Biochemist: The target is a bacterial HicB-like antitoxin domain-containing protein.

Target sequence: MHQYVVIYERPEGALNWGAYVPDLPGCIAVGDSLDEVKAEMATAIALHLEALQRHGYAIPLPSSVAGTVSVA

Starting antibody Fv, numbered sequentially along each chain: VH: QVQLVQSGAEVKKPGASVKVSCKASGYTFTMSWLHWVRQAPGQGLEWMGYIAFFDGLAKYHQNFKDRVTMTRDTSISTAYMELSRLRSDDTAVYYCARELATPNPPFDMDYWGQGTTVTVSS VL: DIVMSQSPSSLSASVGDRVTITCKSSQSLYNENLNLNLLAWYQQKPGKSPKLLIYWGSILYSGVPDRFSGSGSGTDFTLTISSLQPEDFATYYCQQDQSGTTFGQGTKLEIK

Predicted complex (target, then binder):
């Protein structure tokens, strides 16, 4: 079982949420709410990994960690 | 809208080669594969192989792997299939068809080119 | 290769009829990672390229009329047209992409 970091974003002025996976280039989702995008990303990751595997690509291992830094 | 537009019909002699083009438009090409499928007159569909548009790696069905070459040119969004040492039983309509990993439908060919008729006769 | 066998090879039917076409694979098309069957159905009219009707065994592709339905799992699959329309007379193909890609031999549906 692998855990991939997902970045969720809502650009300033945007009405929609987007998401991408740093360790899986091209694996993206878009949705009207954060909860919707989170649900769509689970499916998108599974489909992305299956496509890679079926086409004979190595599955990229998770190599990213998300963090925050507090600043004043 | 998604479109796959193929090059025109070809008439070839046995032993020659043919190169069919497939120009893609109307979608973003991340994680996409272009499949080539042929259909002899009155026959069913025969899968030949695919090329990954983003990195150019191709996989060929065993029956074609020693005669087929698939390439692409990302600058003009075009894939190519070249079949060499043609024989009369290569007479067929050749289709390109796209596969996207996401969002749908994954693993299936949702858009097809119009087909390119290749006739091999002496 | 996974062998795909369709039945019947051809049939004649009238507008309004209910039609079933079957497809059998030599190996299971169930994908454990996705909990889905990797089986699609295509329609092809003479002189035209194939059109995707159904994917994952039972999911209707966008824009396909709901008189088309797919069922089955594992190695046995069925395409059903609940009430034939004049535009439904065509050849139908099943396709697996569990291991490589192969098509069934086709089923020609003709007007009676």
């Amino acid at each position: 079982m692998h855990q991939y970091v997902v970045i969720y974003e809502r650009p300033e002025g945007a009405l929609n949420w987007g998401a991408y996976v740093p360790d899986l280039p091209g694996c993206i989702a878009v949705g009207d709410s954060l909860d919707e995008v989170k649900a769509e990303m689970a499916t998108a990751i599974a489909l992305h990994l299956e496509a890679l595997q079926r086409h004979g690509y190595a599955i990229p291992l998770p190599s990213s960690v998300a963090g925050t830094v507090s600043v004043a | 809208q998604v479109q796959l537009v193929q090059s025109g019909a070809e008439v070839k002699k046995p032993g020659a080669s043919v190169k069919v083009s497939c120009k893609a438009s109307g979608y973003t090409f991340t994680m996409s594969w272009l499949h080539w499928v042929r259909q002899a007159p009155g026959q069913g569909l025969e899968w030949m192989g695919y090329i990954a548009f983003f990195d150019g790696l191709a996989k060929y069905h065993q029956n074609f792997k020693d005669r087929v070459t698939m390439t692409r040119d990302t600058s003009i969004s075009t894939a190519y299939m070249e079949l060499s040492r043609l024989r009369s039983d290569d007479t067929a309509v050749y289709y390109c068809a796209r596969e996207l990993a996401t969002p749908n439908p994954p693993f299936d060919m949702d858009y097809w080119g119009q087909g390119t008729t290749v006739t091999v006769s002496s | 290769d996974i062998v795909m066998s369709q039945s019947p090879s051809s049939l004649s039917a009238s507008v309004g009829d209910r039609v079933t076409i079957t497809c059998k694979s030599s190996q299971s098309l169930y994908n454990e990672n996705l909990n889905l069957n990797l089986l699609a159905w295509y329609q092809q009219k003479p002189g035209k390229s194939p059109k995707l009707l159904i994917y994952w065994g039972s999911i209707l592709y966008s824009g396909v009329p709901d008189r088309f339905s797919g069922s089955g799992s594992g190695t046995d699959f069925t395409l059903t047209i609940s009430s034939l329309q004049p535009e439904d007379f065509a050849t139908y193909y099943c396709q697996q992409d569990q291991s490589g890609t192969t098509f069934g031999q086709g089923t020609k549906l003709e007007i009676k």

Structural biologist: Every structure and outcome here comes from computation rather than from an assay.

Biochemist: With H: and L: marking the heavy and light chains, and target residues unprefixed, what do H:F54K, H:F107Y and L:I59K do?

Structural biologist: They are predicted to impair binding. H:F54 originally rests against Y57, and H:F107 against E50, A51 and R54, while L:I59 has no consistent contact. The mutant cannot be placed reliably, so the cause is unclear.

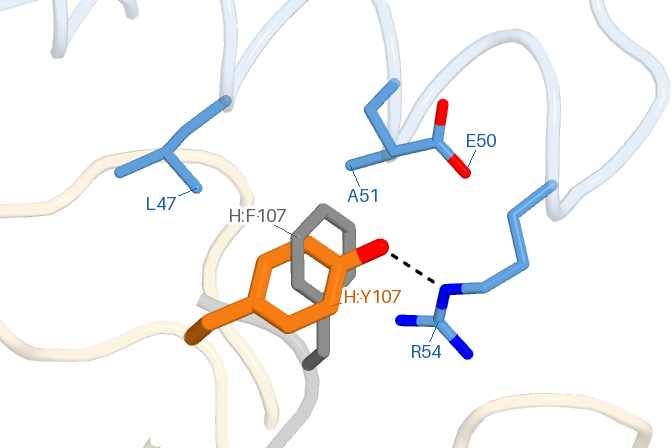
H:F107Y near L47, E50, A51 and R54, with the old side chain gray, the new one orange and target residues blue. Only one of the repeated predictions is pictured each time, with dashes for its possible hydrogen bonds; the text goes by what most predictions agree on, which may be fewer bonds.

Biochemist: What about H:D55P, L:N31D and L:L38F?

Structural biologist: Predicted binding is weaker. In the baseline, H:D55 hydrogen-bonds to Y57, L:N31 hydrogen-bonds to E50, and L:L38 grazes R54. The new pose is uncertain, but proline lacks the bonding side chain, and aspartate may repel E50.

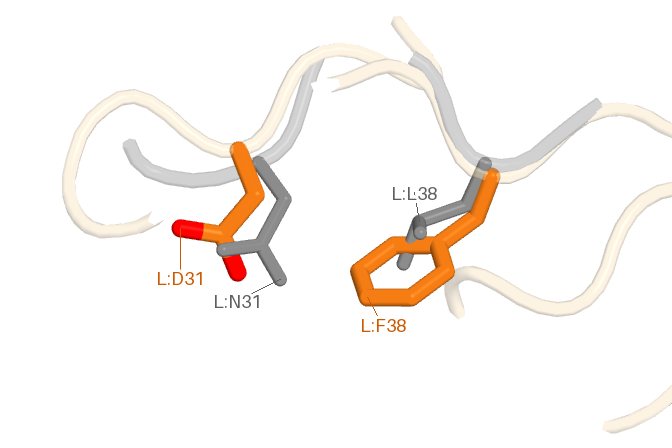
The sites of L:N31D and L:L38F.

Biochemist: And H:M31N, H:F107W and L:N31R?

Structural biologist: That mutant comes out behind in the prediction. It replaces the methionine against H48 and L52, the phenylalanine on the target helix and the asparagine bonded to E50. No dependable pose shows what the replacements do.

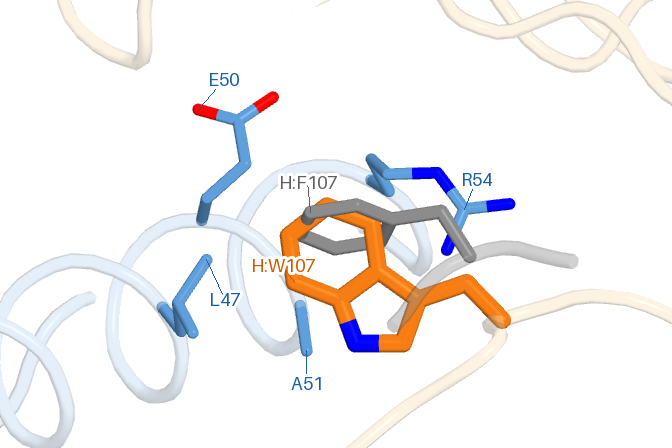
H:F107W beside target L47, E50, A51 and R54.

Biochemist: How do H:Y50N, H:L57D and H:P106L fare?

Structural biologist: Predicted binding is about the same, so the baseline stays. H:N50 loses the tyrosine's hydrogen bond to H55, H:L106 loses the proline's contact with L47, and position H:57 still only brushes Y57. Elsewhere H:D55 releases Y57, but new packing against G26, I28 and Y57 may compensate.

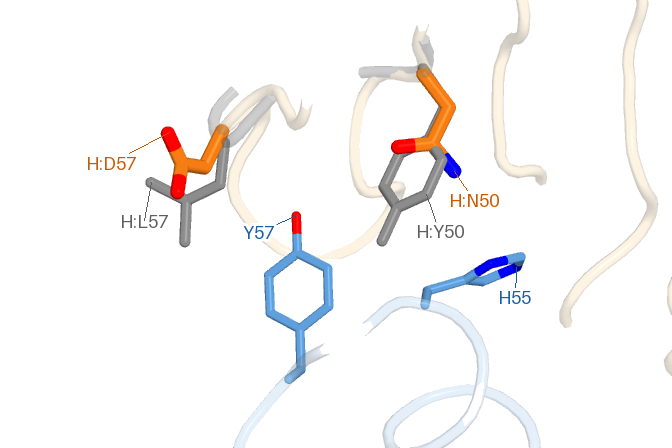
H:Y50N and H:L57D with target H55 and Y57.

Biochemist: What happens with H:M31I, H:Y50S and L:N33D?

Structural biologist: They are expected to hurt. The original residues contact H48 and L52, H55, and E50, respectively. The mutant's placement is unreliable, though serine probably covers H55 poorly and aspartate would put an acid beside E50.

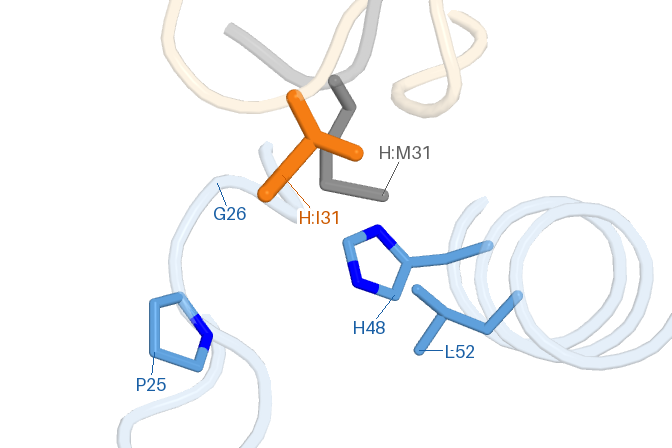
H:M31I among target P25, G26, H48 and L52.

Biochemist: And H:F107Y, L:N33D and L:Y61A?

Structural biologist: This mutant is predicted to bind more weakly. It alters the helix contact at H:107 and the E50 hydrogen-bond partner at L:33, while L:Y61 has no lasting contact. Repulsion from E50 is again plausible, but there is no trustworthy pose to support it.

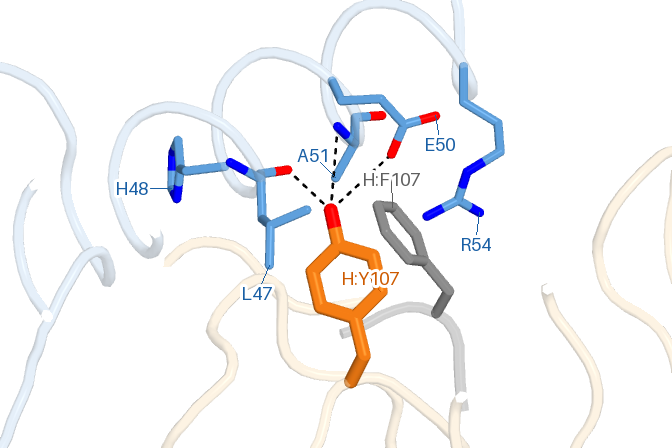
H:F107Y with target L47, H48, E50, A51 and R54.

Biochemist: What does L:L38R do alone?

Structural biologist: It is predicted to bind far more tightly and becomes the baseline. Where leucine in CDR-L1 hardly reaches R54, arginine lies against it and forms a salt bridge with E50. Those gains apparently outweigh the neighbouring positive charges. Meanwhile, L:N33 moves its hydrogen bond from E50 to Q53, and R54 loses its contact with H:F107 and its bond to the L:D97 backbone.

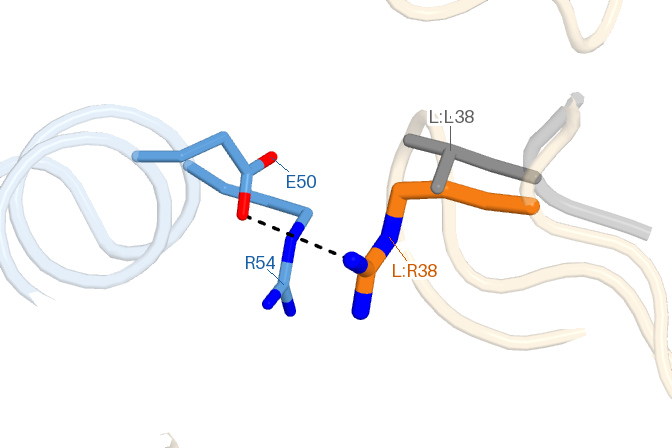
L:L38R beside target E50 and R54.

Biochemist: From there, what about H:Y50F, H:D55S and H:P103V?

Structural biologist: Predicted binding is much weaker. The mutations remove the hydroxyl bonded to H55, the carboxylate bonded to Y57 and the proline against A44 and L47. Any could matter, and the new arrangement is unresolved.

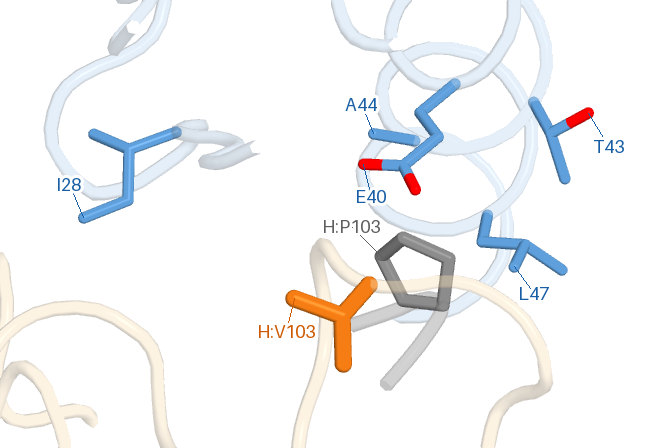
H:P103V near target I28, E40, T43, A44 and L47.

Biochemist: And H:A101L, H:N104G and H:F107Y, all in CDR-H3?

Structural biologist: They come out ahead in the prediction and are kept. H:L101 reaches H48 and L52, taking over from H:M31, whereas alanine only skims the helix. H:Y107 settles on L47 and A51, where this baseline's phenylalanine has no stable contact. H:G104 gives up a faint touch on E40, and its flexibility might permit the new hydrogen bond from H:T102 to the G26 backbone. No single mutation can take the credit, and H:F107Y also appears in two losing mutants.

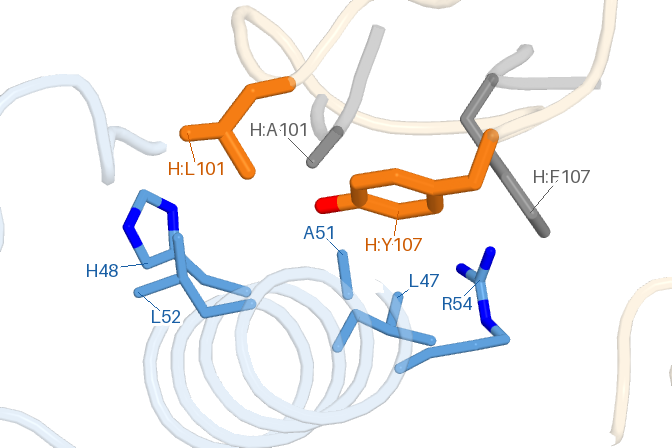
H:A101L and H:F107Y with target L47, H48, A51, L52 and R54.

Biochemist: What does the reversion L:R38L do?

Structural biologist: It is predicted to impair binding greatly, so arginine stays. Leucine gives up most of the contact with R54. In this baseline the arginine shows no salt bridge to E50, so its value may lie in its reach along R54 and its general charge environment.

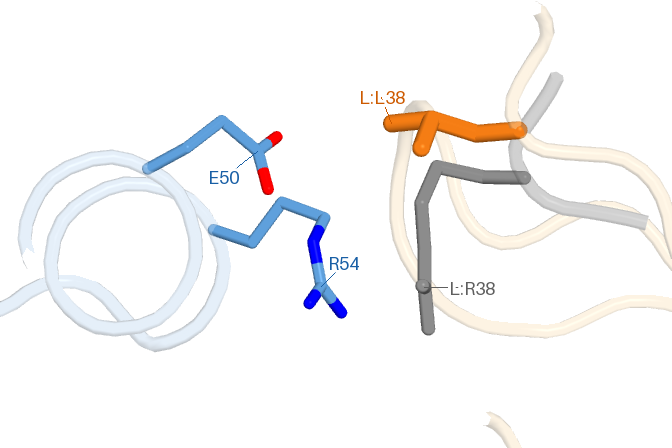
L:R38L beside target E50 and R54.

Biochemist: How about L:N31F?

Structural biologist: It comes out far behind in the prediction. Phenylalanine presses on E50, which asparagine now only grazes, but L:L34 loses its E50 contact and H:T102 its bond to G26. The bulky ring may be shifting the interface.

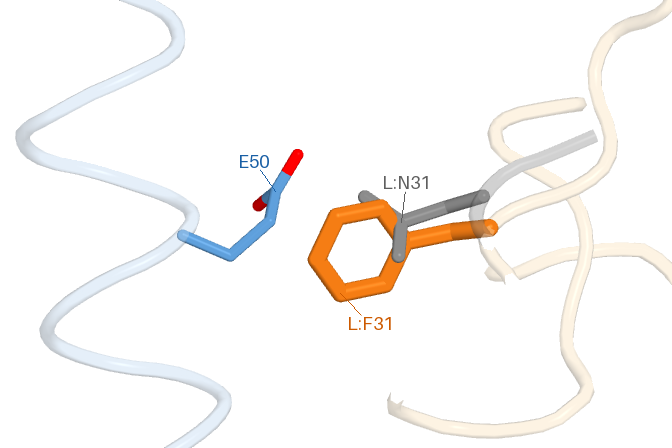
L:N31F next to target E50.

Biochemist: And H:M31L, H:A52F and L:N31L?

Structural biologist: They are predicted to improve binding and join the baseline. Three marginal contacts become real packing: H:L31 on P25, H:F52 on Y57 and L:L31 on E50. H:F54 leaves Y57. Leucine may fit at L:31 more easily than phenylalanine, though its contribution isn't isolated.

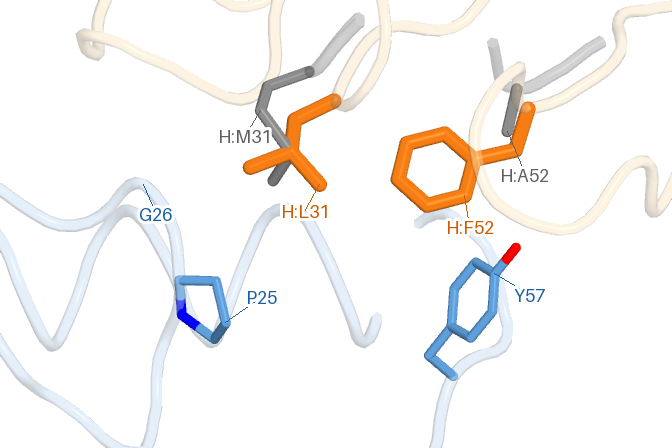
H:M31L and H:A52F with target P25, G26 and Y57.

Biochemist: What follows from H:Y50H, L:L34D and L:R38H?

Structural biologist: Predicted binding is far weaker. In the baseline, H:Y50 bonds to the H55 backbone, L:L34 covers A46, L47 and E50, and L:R38 lies along R54. No clear pose emerges, but aspartate seems ill suited to a greasy patch beside E50, and histidine lacks arginine's reach.

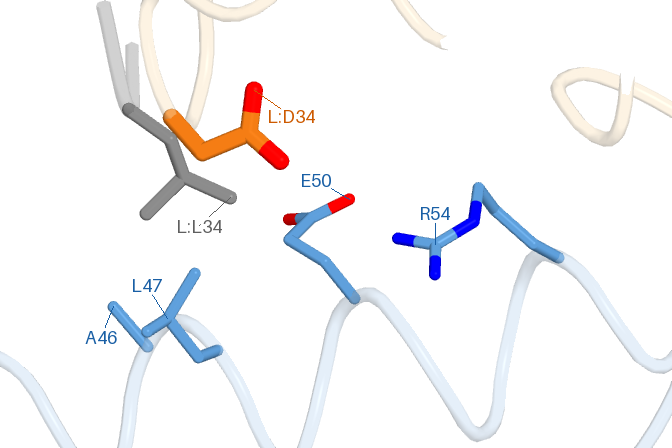
L:L34D near target A46, L47, E50 and R54.

Biochemist: What about H:L100Y alone?

Structural biologist: It is expected to hurt considerably. Neither side chain consistently touches the target, although H:Y50 loses its bond to the H55 backbone. The contacts explain little; an indirect effect on CDR-H3 shape is possible.

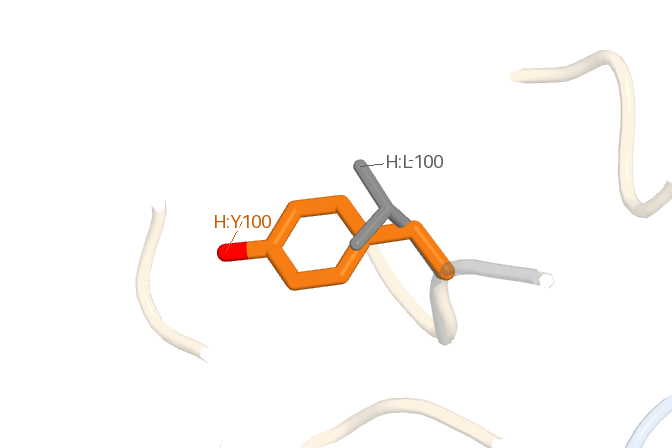
The site of H:L100Y.

Biochemist: And H:W33P, H:L101I and H:T102D?

Structural biologist: That mutant is predicted to bind much more weakly. Proline loses most of tryptophan's contact with H55, isoleucine meets A51 and H55 instead of H48 and L52, and aspartate stays against G26 without threonine's hydrogen bond. These changes could all contribute.

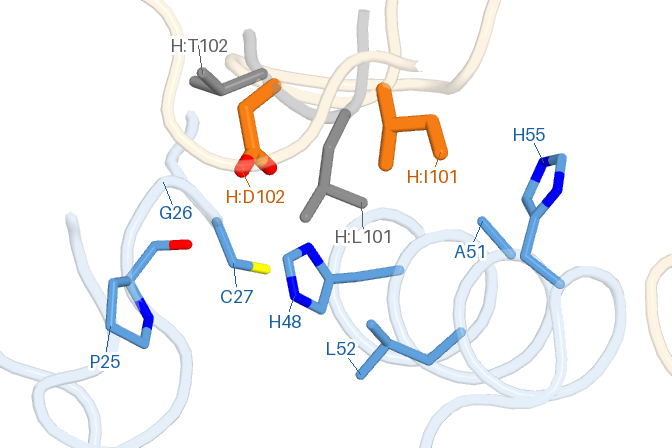
H:L101I and H:T102D with target G26, H48, A51, L52 and H55.

Biochemist: How do H:P105F, L:L34W and L:Q98E fare?

Structural biologist: They come out far behind in the prediction. L:W34 keeps A46 and L47 but trades E50 for T43. H:F105 loses a slight touch on L47, and position L:98 remains at the edge of R54. Despite new contacts elsewhere, H:Y50 and H:T102 lose their bonds to the target backbone, perhaps because the added bulk shifts the fit.

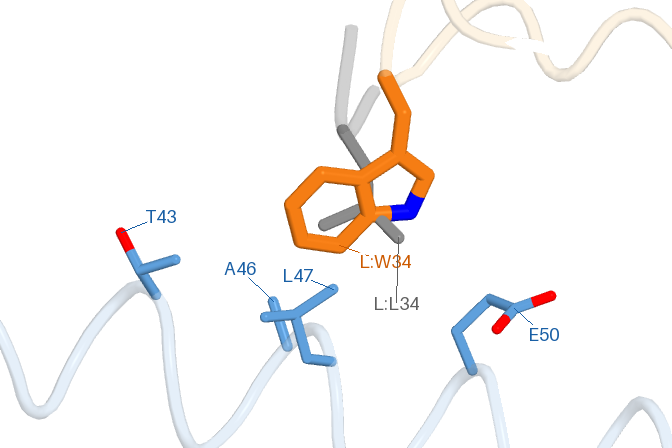
L:L34W beside target T43, A46, L47 and E50.

Biochemist: And H:F52A, H:L100V and H:Y107R?

Structural biologist: Predicted binding is much weaker. Alanine scarcely reaches Y57, arginine loses tyrosine's packing on L47 and A51, and position H:100 still has no regular contact. The same two backbone bonds disappear. Other residues move onto Y57 and L47, apparently without making up the loss.

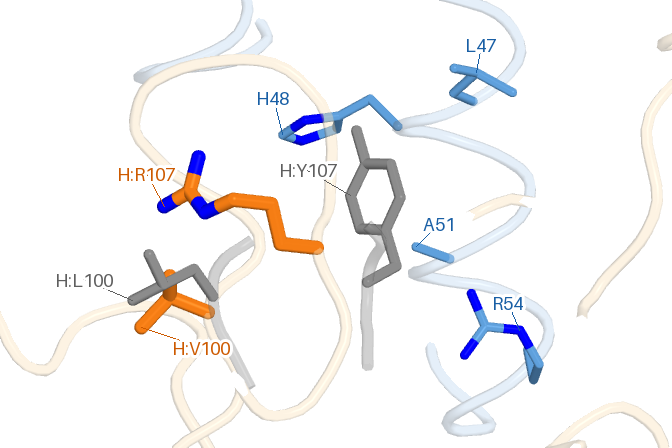
H:Y107R and H:L100V with target L47, H48, A51 and R54.

Biochemist: Which design is best overall?

Structural biologist: The one carrying H:M31L, H:A52F, H:A101L, H:N104G, H:F107Y, L:N31L and L:L38R. It is predicted to bind far more tightly than the start, with a confidently modelled interface.

Its sequence: VH: QVQLVQSGAEVKKPGASVKVSCKASGYTFTLSWLHWVRQAPGQGLEWMGYIFFFDGLAKYHQNFKDRVTMTRDTSISTAYMELSRLRSDDTAVYYCARELLTPGPPYDMDYWGQGTTVTVSS VL: DIVMSQSPSSLSASVGDRVTITCKSSQSLYLENLNLNRLAWYQQKPGKSPKLLIYWGSILYSGVPDRFSGSGSGTDFTLTISSLQPEDFATYYCQQDQSGTTFGQGTKLEIK

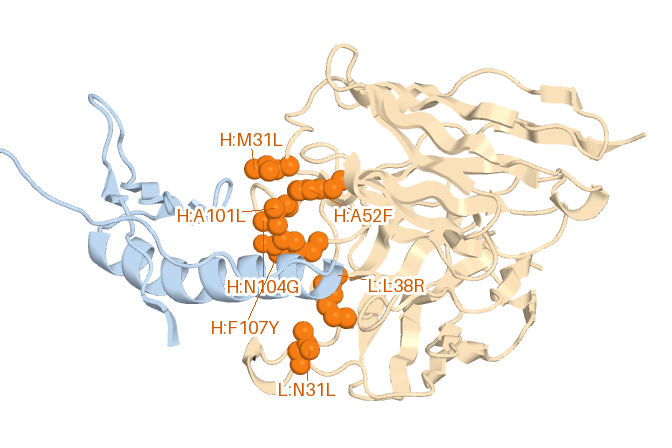
The final complex, with the target pale blue, the binder pale orange and the mutated side chains as orange spheres.

Biochemist: So what does this target want from a binder?

Structural biologist: The predictions favor hydrophobic coverage of the helix from A46 to H55, supplied by leucines at H:101, L:31 and L:34 and aromatics at H:107 and L:56. Beside the helix, H:L31 covers P25 and H:F52 covers Y57. Most of these preferences rest on grouped mutations or modelled contacts alone.

The clearest single preference is arginine at L:38, against R54, which also forms salt bridges with H:E99 and L:D97. H55 is held by the aromatics H:W33 and H:Y50 and a hydrogen bond from H:E99, while the polar H:D55 and H:T102 bond to Y57 and the G26 backbone.

The predictions disfavor phenylalanine at L:31, tyrosine at H:100 and a return to leucine at L:38. Less certainly, they argue against aspartates in CDR-L1 near E50, and against added bulk that gains a local contact while costing hydrogen bonds to the target backbone.